Substitutions in an antibody Fv modelled against phosphinothricin N-acetyltransferase

Target, phosphinothricin N-acetyltransferase: MTKIRPSTESDISAVTAIYAHHVLTGTGTFETTPPSESDMQGRRADVLSKGLPYLVAEVDGGVIGFAYCNWFKPRPAYRFSAEDSIYLAPNAHGKGLGKLLLIELMSQAERCGVRKLIAVIGDSANAGSIGVHTSCGYDKVGVISACGWKFDRWLDIVLMEKTIGAGSSTPPVDPVA

Starting Fv, numbered sequentially along each chain: VH: QVQLVQSGAEVKKPGSSVKVSCKASGGSIRRFGVSWVRQAPGQGLEWMGWIFPIRRATNYAQKFQGRVIITADESSNTAYMELNSLKSEDTAVYYCAKLELYRDGDSSYDSVFAFDIWGQGTMVTVSS VL: DIVLTQTPLSLPVSLGDQASISCRSSQSDPQIIGLFFYHWYLQKPGQSPKLLIYKDSNRASGVPDRFSGSGSGTDFTLKISRVEAEDLGVYFCSQQYLVFWTTFGAGTKLELK

Predicted structure:
Amino acid sequence: MTKIRPSTESDISAVTAIYAHHVLTGTGTFETTPPSESDMQGRRADVLSKGLPYLVAEVDGGVIGFAYCNWFKPRPAYRFSAEDSIYLAPNAHGKGLGKLLLIELMSQAERCGVRKLIAVIGDSANAGSIGVHTSCGYDKVGVISACGWKFDRWLDIVLMEKTIGAGSSTPPVDPVA
Amino acid sequence: QVQLVQSGAEVKKPGSSVKVSCKASGGSIRRFGVSWVRQAPGQGLEWMGWIFPIRRATNYAQKFQGRVIITADESSNTAYMELNSLKSEDTAVYYCAKLELYRDGDSSYDSVFAFDIWGQGTMVTVSS
Amino acid sequence: DIVLTQTPLSLPVSLGDQASISCRSSQSDPQIIGLFFYHWYLQKPGQSPKLLIYKDSNRASGVPDRFSGSGSGTDFTLKISRVEAEDLGVYFCSQQYLVFWTTFGAGTKLELK
Repeated sequence: MTKIRPSTESDISAVTAIYAHHVLTGTGTFETTPPSESDMQGRRADVLSKGLPYLVAEVDGGVIGFAYCNWFKPRPAYRFSAEDSIYLAPNAHGKGLGKLLLIELMSQAERCGVRKLIAVIGDSANAGSIGVHTSCGYDKVGVISACGWKFDRWLDIVLMEKTIGAGSSTPPVDPVA
Repeated sequence: QVQLVQSGAEVKKPGSSVKVSCKASGGSIRRFGVSWVRQAPGQGLEWMGWIFPIRRATNYAQKFQGRVIITADESSNTAYMELNSLKSEDTAVYYCAKLELYRDGDSSYDSVFAFDIWGQGTMVTVSS
Repeated sequence: DIVLTQTPLSLPVSLGDQASISCRSSQSDPQIIGLFFYHWYLQKPGQSPKLLIYKDSNRASGVPDRFSGSGSGTDFTLKISRVEAEDLGVYFCSQQYLVFWTTFGAGTKLELK
């Protein structure tokens, strides 16, 4: 049984393991040292403190992936524009879980007042991540070539975007101001 | 292909240390990583730890924490396993094995590690 | 501390028999159960182990199709549809936690009756 749901504190161990695997083996993150469980708890808390979604994919009771969004940059003018992040355990490929996670993330981000989602995809050979985002209606903005160094090679990033909600057609609502 | 050739058998006294080498050819230990597994006589396999130089990472089985040191010398394409404070229970054949990152399709999501290439083994005997 | 329990520990067969070896993990945490991969190795007398099955059910290069792996969660099975003389030896299951660590089962000796 596949379920996409909000994360809880008990999910952090699995989230940390999945992310650390991608740090050590893949180019979908440019981090090179796996964060600790405590670091990941802090990152989750930061997302939640902004009222933004942090989701897990659960198959037969086991966490097999996670997704979240956070301000595109850590500056208040970006509070309605968020970068998405999606990571799956290796055996989740080919089951549509990336798309399910991203669809739910887009829906929850819209309810949180987000007007634009941004994907920063490493590397340009990452057809899986590019394909998931394309299937969810993201448009490719461009490629920044050779901007990362990992595994003894230069890596690109692919920028993609999706306008959600009312987009730029209305002013956003600032619940704090 | 990749081949792993280990150093020769050793006889050690309790309390001493042993350092087993594992020289790779046909590929780089920086890129594929090396795992160490031992087998006591008549017994099963016991994972000890690995080194993965390109990822600047090592990991040790809890049982061997504090006693085992796994290193790599990329210039000689050789990995080493040093086991300290030897006991008679450490008598075993010590294997090195290549870590293999298996990928499926155009994604890293199906990548897993399995030990596809093994060294010939090094008998370490600990006796008084 | 994860334990892999293989059953049986000794499996006497006649050539041509079907053989089945079970591997059960003590890891029961539902949160991380999907983060483990199971491999199978064969060690023939006097030889290093050799990879047979990786990632639950995939045969390694050169492994005949009479070998198959299956299972889910904490319960995995290796089957040999028709045992041949070259299949005799000790079979080990292993559990790989992503990139991090490996646990081996105690082994199953496949031997002639």

All structures and effects were computed, and none was measured by experiment.

Heavy-chain R55P, in CDR-H2, was predicted to compromise affinity severely. The arginine had hydrogen-bonded to the target's L24 backbone and rested against L24 and F151. The variant could not be placed reliably, perhaps because proline lacks a donor and constrains the loop.

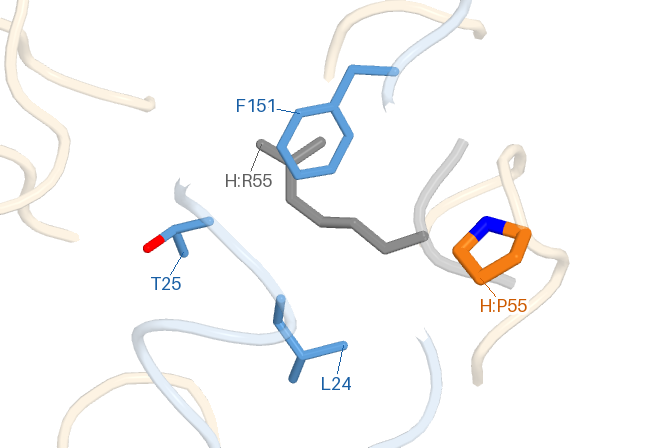
Heavy-chain R55P overlaid on the parent's pose near target L24, T25 and F151, with the old side chain gray, the new orange and the target blue. Dashes in these pictures mark polar contacts in a single prediction; the description keeps to bonds found in a majority of the models.

For heavy-chain F113I, in CDR-H3, binding was expected to be stronger than the parent's. Isoleucine gave up phenylalanine's contact with target T25, so the benefit was probably indirect: heavy-chain S108 and S111 gained hydrogen bonds to target N126 and H21, respectively. This variant became the parent.

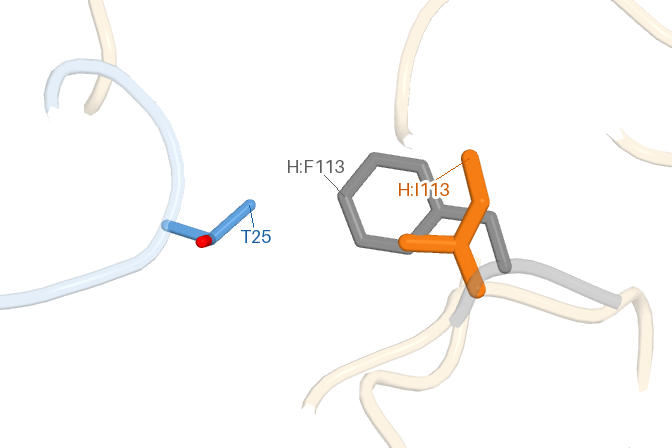
Heavy-chain F113I beside target T25.

With heavy-chain Y109R, also in CDR-H3, predicted binding stayed put. Tyrosine had lain against target H22, Y87 and L88, whereas arginine met N126, displacing the heavy-chain S108 hydrogen bond in what seemed an even trade. The parent was kept.

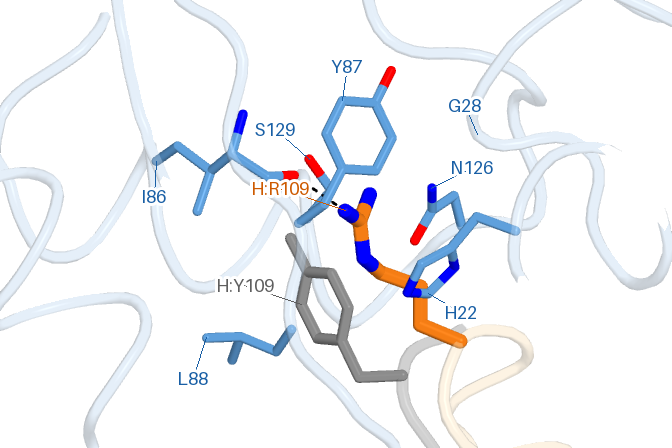
Heavy-chain Y109R near target H22, Y87, L88 and N126.

On the next prediction, light-chain L98Y made binding much weaker. This CDR-L3 leucine had nestled among target A17, H21 and P90. No dependable pose emerged with tyrosine, suggesting that its rigid ring fitted poorly there.

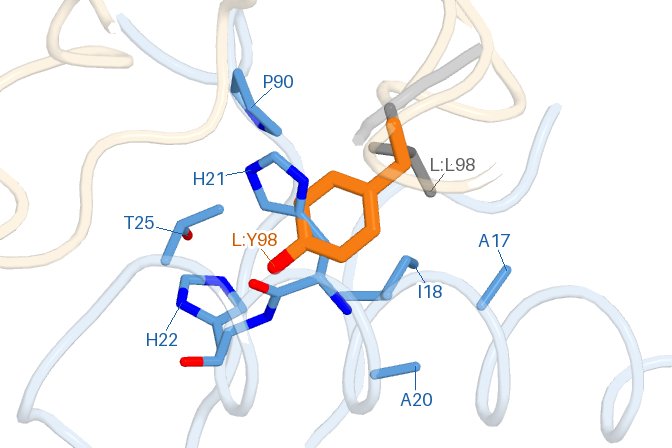
Light-chain L98Y overlaid on the parent's pose near target A17, H21 and P90.

Light-chain L98F was predicted to compromise affinity severely, and its pose was also uncertain. Since omitting the hydroxyl rescued nothing, the ring's size or shape was the likelier problem. Leucine stayed.

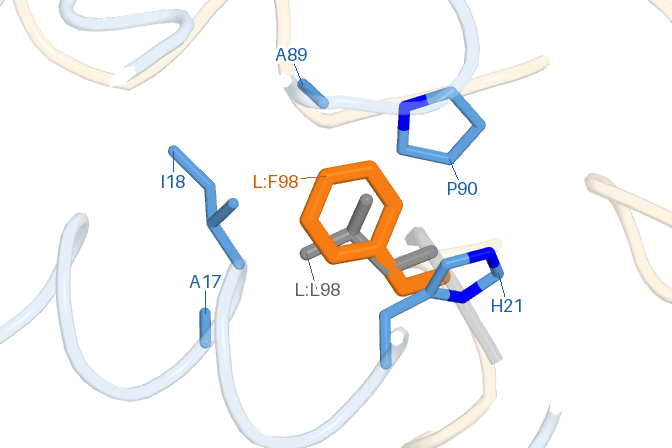
Light-chain L98F near target A17, I18, H21 and P90.

For heavy-chain S108E with light-chain Q31K and Y97F, binding was expected to be stronger than the parent's. In CDR-H3, glutamate kept serine's hydrogen bond to target N126 and added bonds to the T27 and G28 backbone. In CDR-L1, where glutamine had only grazed the target, lysine formed a salt bridge with D11 and hydrogen-bonded to S10, despite the like charge of nearby R5. In CDR-L3, phenylalanine sat more closely against target A17. No single substitution could be credited, and all were carried forward.

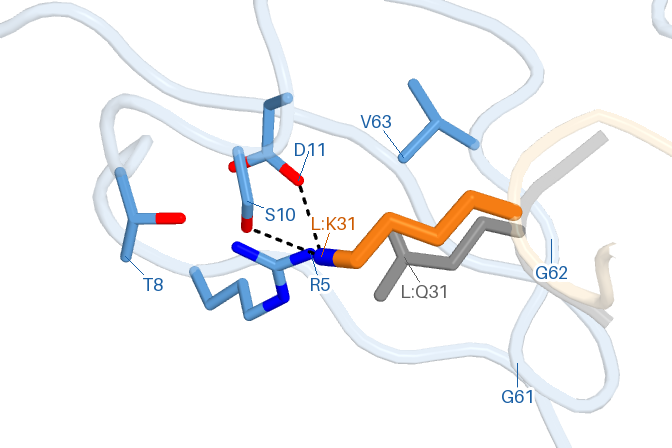
Light-chain Q31K near target R5, S10, D11 and V63.

With heavy-chain R55H and I113F plus light-chain G34A and F100M, predicted binding went up. Histidine preserved arginine's interactions with target L24 and F151 while also reaching T32 and K150, and the restored phenylalanine again covered T25. Alanine, in CDR-L1, gained a backbone hydrogen bond to target N91; methionine, in CDR-L3, kept A17 but left A20. Heavy-chain W50 and F52 also closed on target L24. The contributions were inseparable, and the whole set entered the parent.

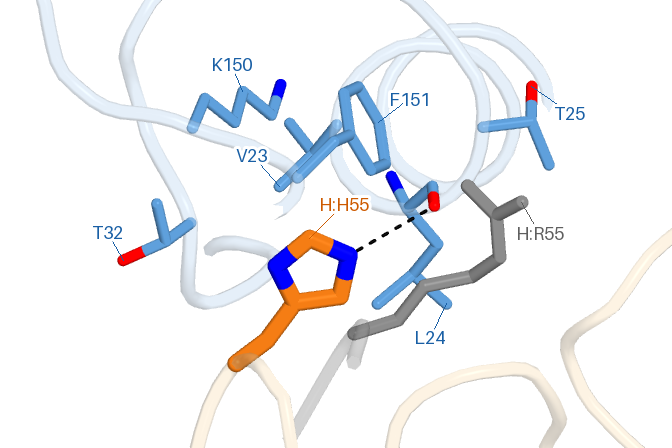
Heavy-chain R55H near target L24, T32, K150 and F151.

On prediction, light-chain F37H made binding no different. The CDR-L1 ring's packing against target N91 became a hydrogen bond to the same amide, apparently of similar value. The parent was unchanged.

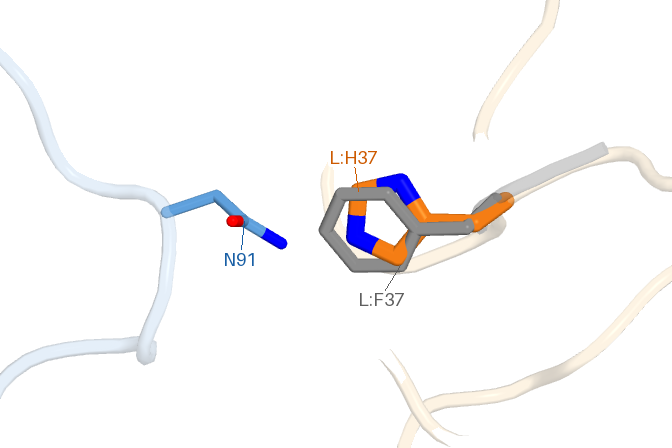
Light-chain F37H beside target N91.

Heavy-chain H55P with light-chain P30L and K31Q was predicted to compromise affinity severely. Proline retained only target T32, abandoning L24, K150 and F151. Glutamine exchanged the salt bridge to target D11 for a hydrogen bond, and leucine, like the proline it replaced, merely brushed G61 and G62. Heavy-chain P55 was the main suspect, given its earlier effect alone, and the set was dropped.

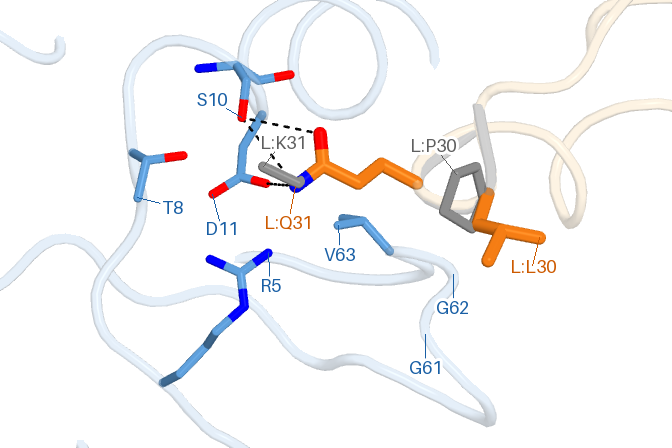
Light-chain K31Q and P30L near target S10, D11, G61 and G62.

For heavy-chain Y109P, binding was expected to be on par with the parent's. Tyrosine by now leaned on target H93, which proline scarcely reached, so that contact seemed dispensable. The substitution was not adopted.

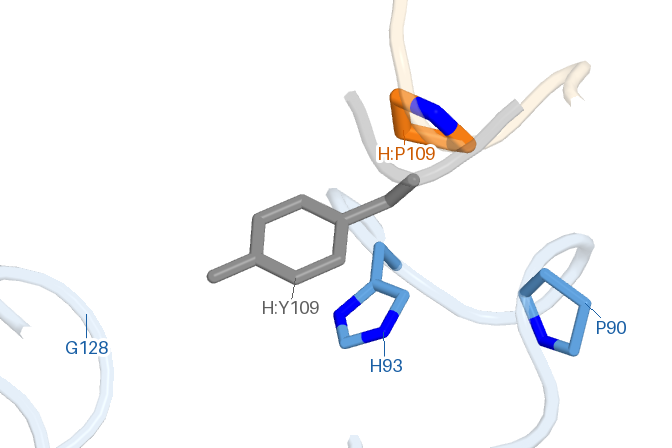
Heavy-chain Y109P near target P90 and H93.

With heavy-chain L101F and F113M plus light-chain A34L, predicted binding held steady. In CDR-H3, the new phenylalanine kept leucine's contact with target T25, while methionine fell away from it. Light-chain L34 traded the backbone bond to target N91 for packing against V59, G62 and I64. Gains and losses may have cancelled, and the parent remained.

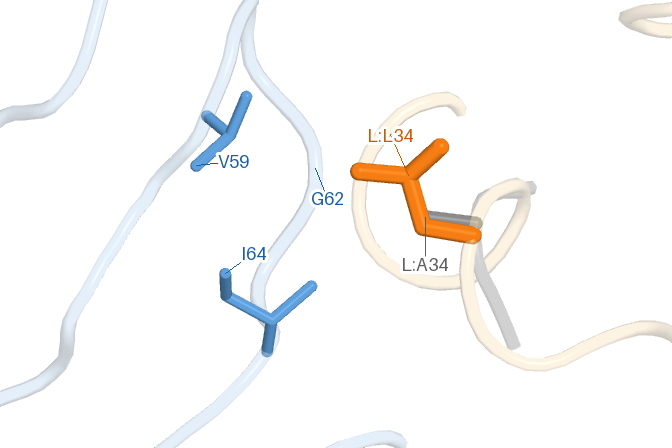
Light-chain A34L near target V59, G62 and I64.

On prediction, heavy-chain R56L made binding no different. Neither side chain at this CDR-H2 position engaged the target consistently, which probably explained why removing the charge mattered little. Arginine was retained.

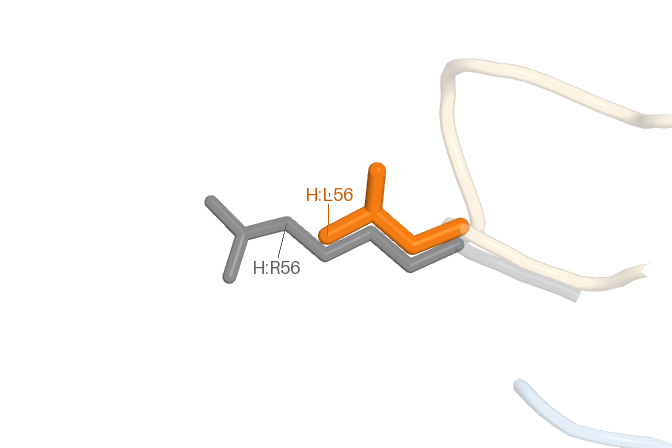
Heavy-chain R56L, with no target residue close enough to draw.

Heavy-chain F52Y, H55D and F113E with light-chain P30Y were predicted to compromise affinity, and the pose shifted. Heavy-chain Y52 still met target L24, but aspartate lost histidine's hold on L24, K150 and F151, keeping T32 and bonding to T33 instead. Glutamate hardly reached target T25, and light-chain Y30 stayed peripheral. Aspartate ordinarily cannot donate a side-chain hydrogen bond to a backbone carbonyl, a plausible but unisolated cause. None was kept.

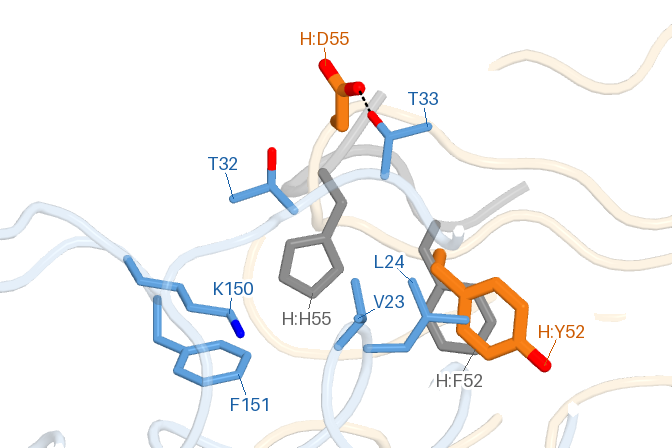
Heavy-chain H55D and F52Y near target L24, T32, T33 and F151.

For light-chain K31H, binding was expected to match the parent's. Histidine lost the links to target T8, S10 and D11 but preserved the packing and backbone pairing with V63. The salt bridge thus appeared optional, perhaps because lysine also paid for repulsion from target R5. The parent kept lysine.

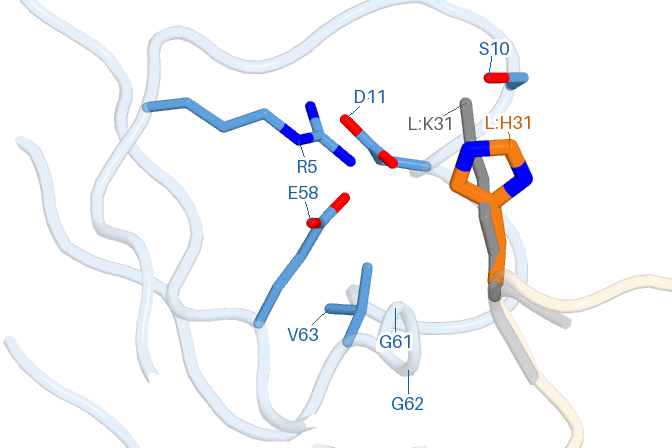
Light-chain K31H near target R5, S10, D11 and V63.

With heavy-chain F52Q, A57S and F113L plus light-chain M100Y, predicted binding went down sharply. Glutamine still touched target L24, serine remained marginal, leucine left T25, and tyrosine added A20 to methionine's contact with A17. Meanwhile, the unchanged heavy-chain W50 and H55 both lost target L24. Disruption of that cluster may have driven the decline, though no one substitution could be blamed. The set was discarded.

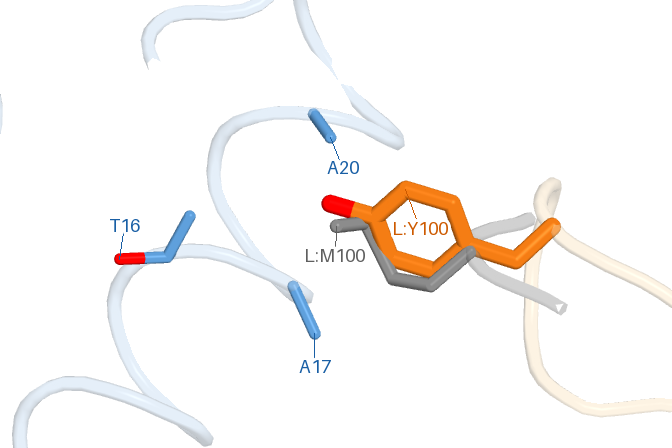
Light-chain M100Y near target T16, A17 and A20.

On prediction, heavy-chain Y109F and F113L with light-chain L35M and L98F made binding much weaker. The new heavy-chain residues let go of target H93 and T25. In CDR-L1, methionine kept target A14 and I18 but swapped I64 for V63. Light-chain F98 added target A89 to leucine's A17, I18 and P90, so contacts alone did not explain the drop; its earlier effect alone nevertheless made it the leading suspect. The parent stood.

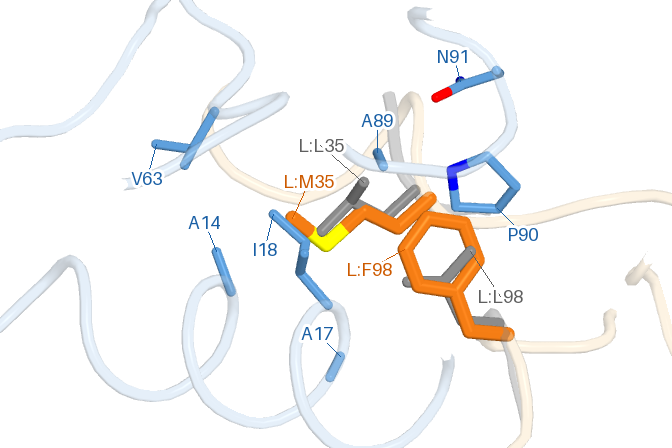
Light-chain L35M and L98F near target A14, A17, I18 and P90.

Heavy-chain Y109F by itself was predicted to spare affinity. Phenylalanine stayed against target H93 and added a backbone hydrogen bond to it. The hydroxyl seemed unnecessary, and this substitution was unlikely to have caused the preceding decline on its own. It was not carried forward.

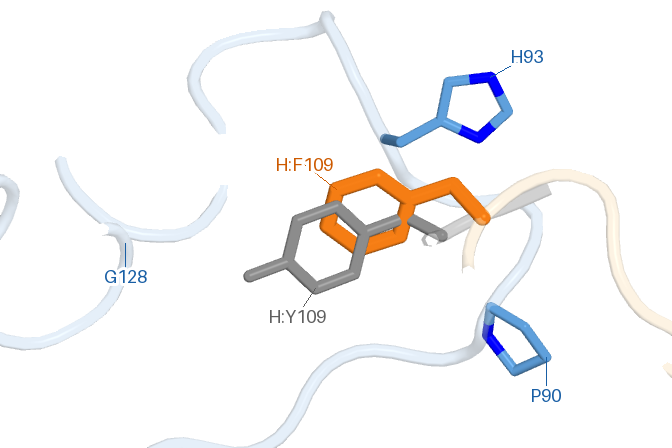
Heavy-chain Y109F near target P90 and H93.

The best design carried heavy-chain R55H and S108E and light-chain Q31K, G34A, Y97F and F100M, with heavy-chain 113 back at phenylalanine. Its interface was modelled with confidence, and it was predicted to bind far better than the starting Fv.

Final Fv: VH: QVQLVQSGAEVKKPGSSVKVSCKASGGSIRRFGVSWVRQAPGQGLEWMGWIFPIHRATNYAQKFQGRVIITADESSNTAYMELNSLKSEDTAVYYCAKLELYRDGDSEYDSVFAFDIWGQGTMVTVSS VL: DIVLTQTPLSLPVSLGDQASISCRSSQSDPKIIALFFYHWYLQKPGQSPKLLIYKDSNRASGVPDRFSGSGSGTDFTLKISRVEAEDLGVYFCSQQFLVMWTTFGAGTKLELK

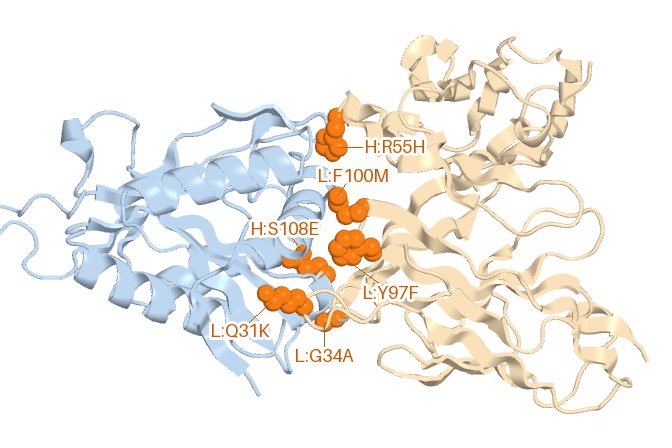
The final complex, with the target pale blue, the binder pale orange and side chains differing from the start as orange spheres.

Overall, the predictions favored two main contact regions. Around target L24, they favored heavy-chain W50 and F52 alongside histidine or arginine at heavy-chain 55, able to hydrogen-bond to the L24 backbone and reach F151. Along target A14, A17 and I18, they favored nonpolar light-chain residues at 32, 35, 97, 98 and 100, particularly leucine at 98, which also met P90.

At the edges, light-chain 31 paired with the target V63 backbone as either lysine or histidine, and light-chain 37 accepted phenylalanine or histidine against target N91. Heavy-chain 56 and 109 were permissive, and heavy-chain 113 did not need to touch target T25. The predictions argued most clearly against proline at heavy-chain 55 and aromatic rings at light-chain 98, and more tentatively against aspartate at heavy-chain 55 or combinations that loosened the grip on target L24.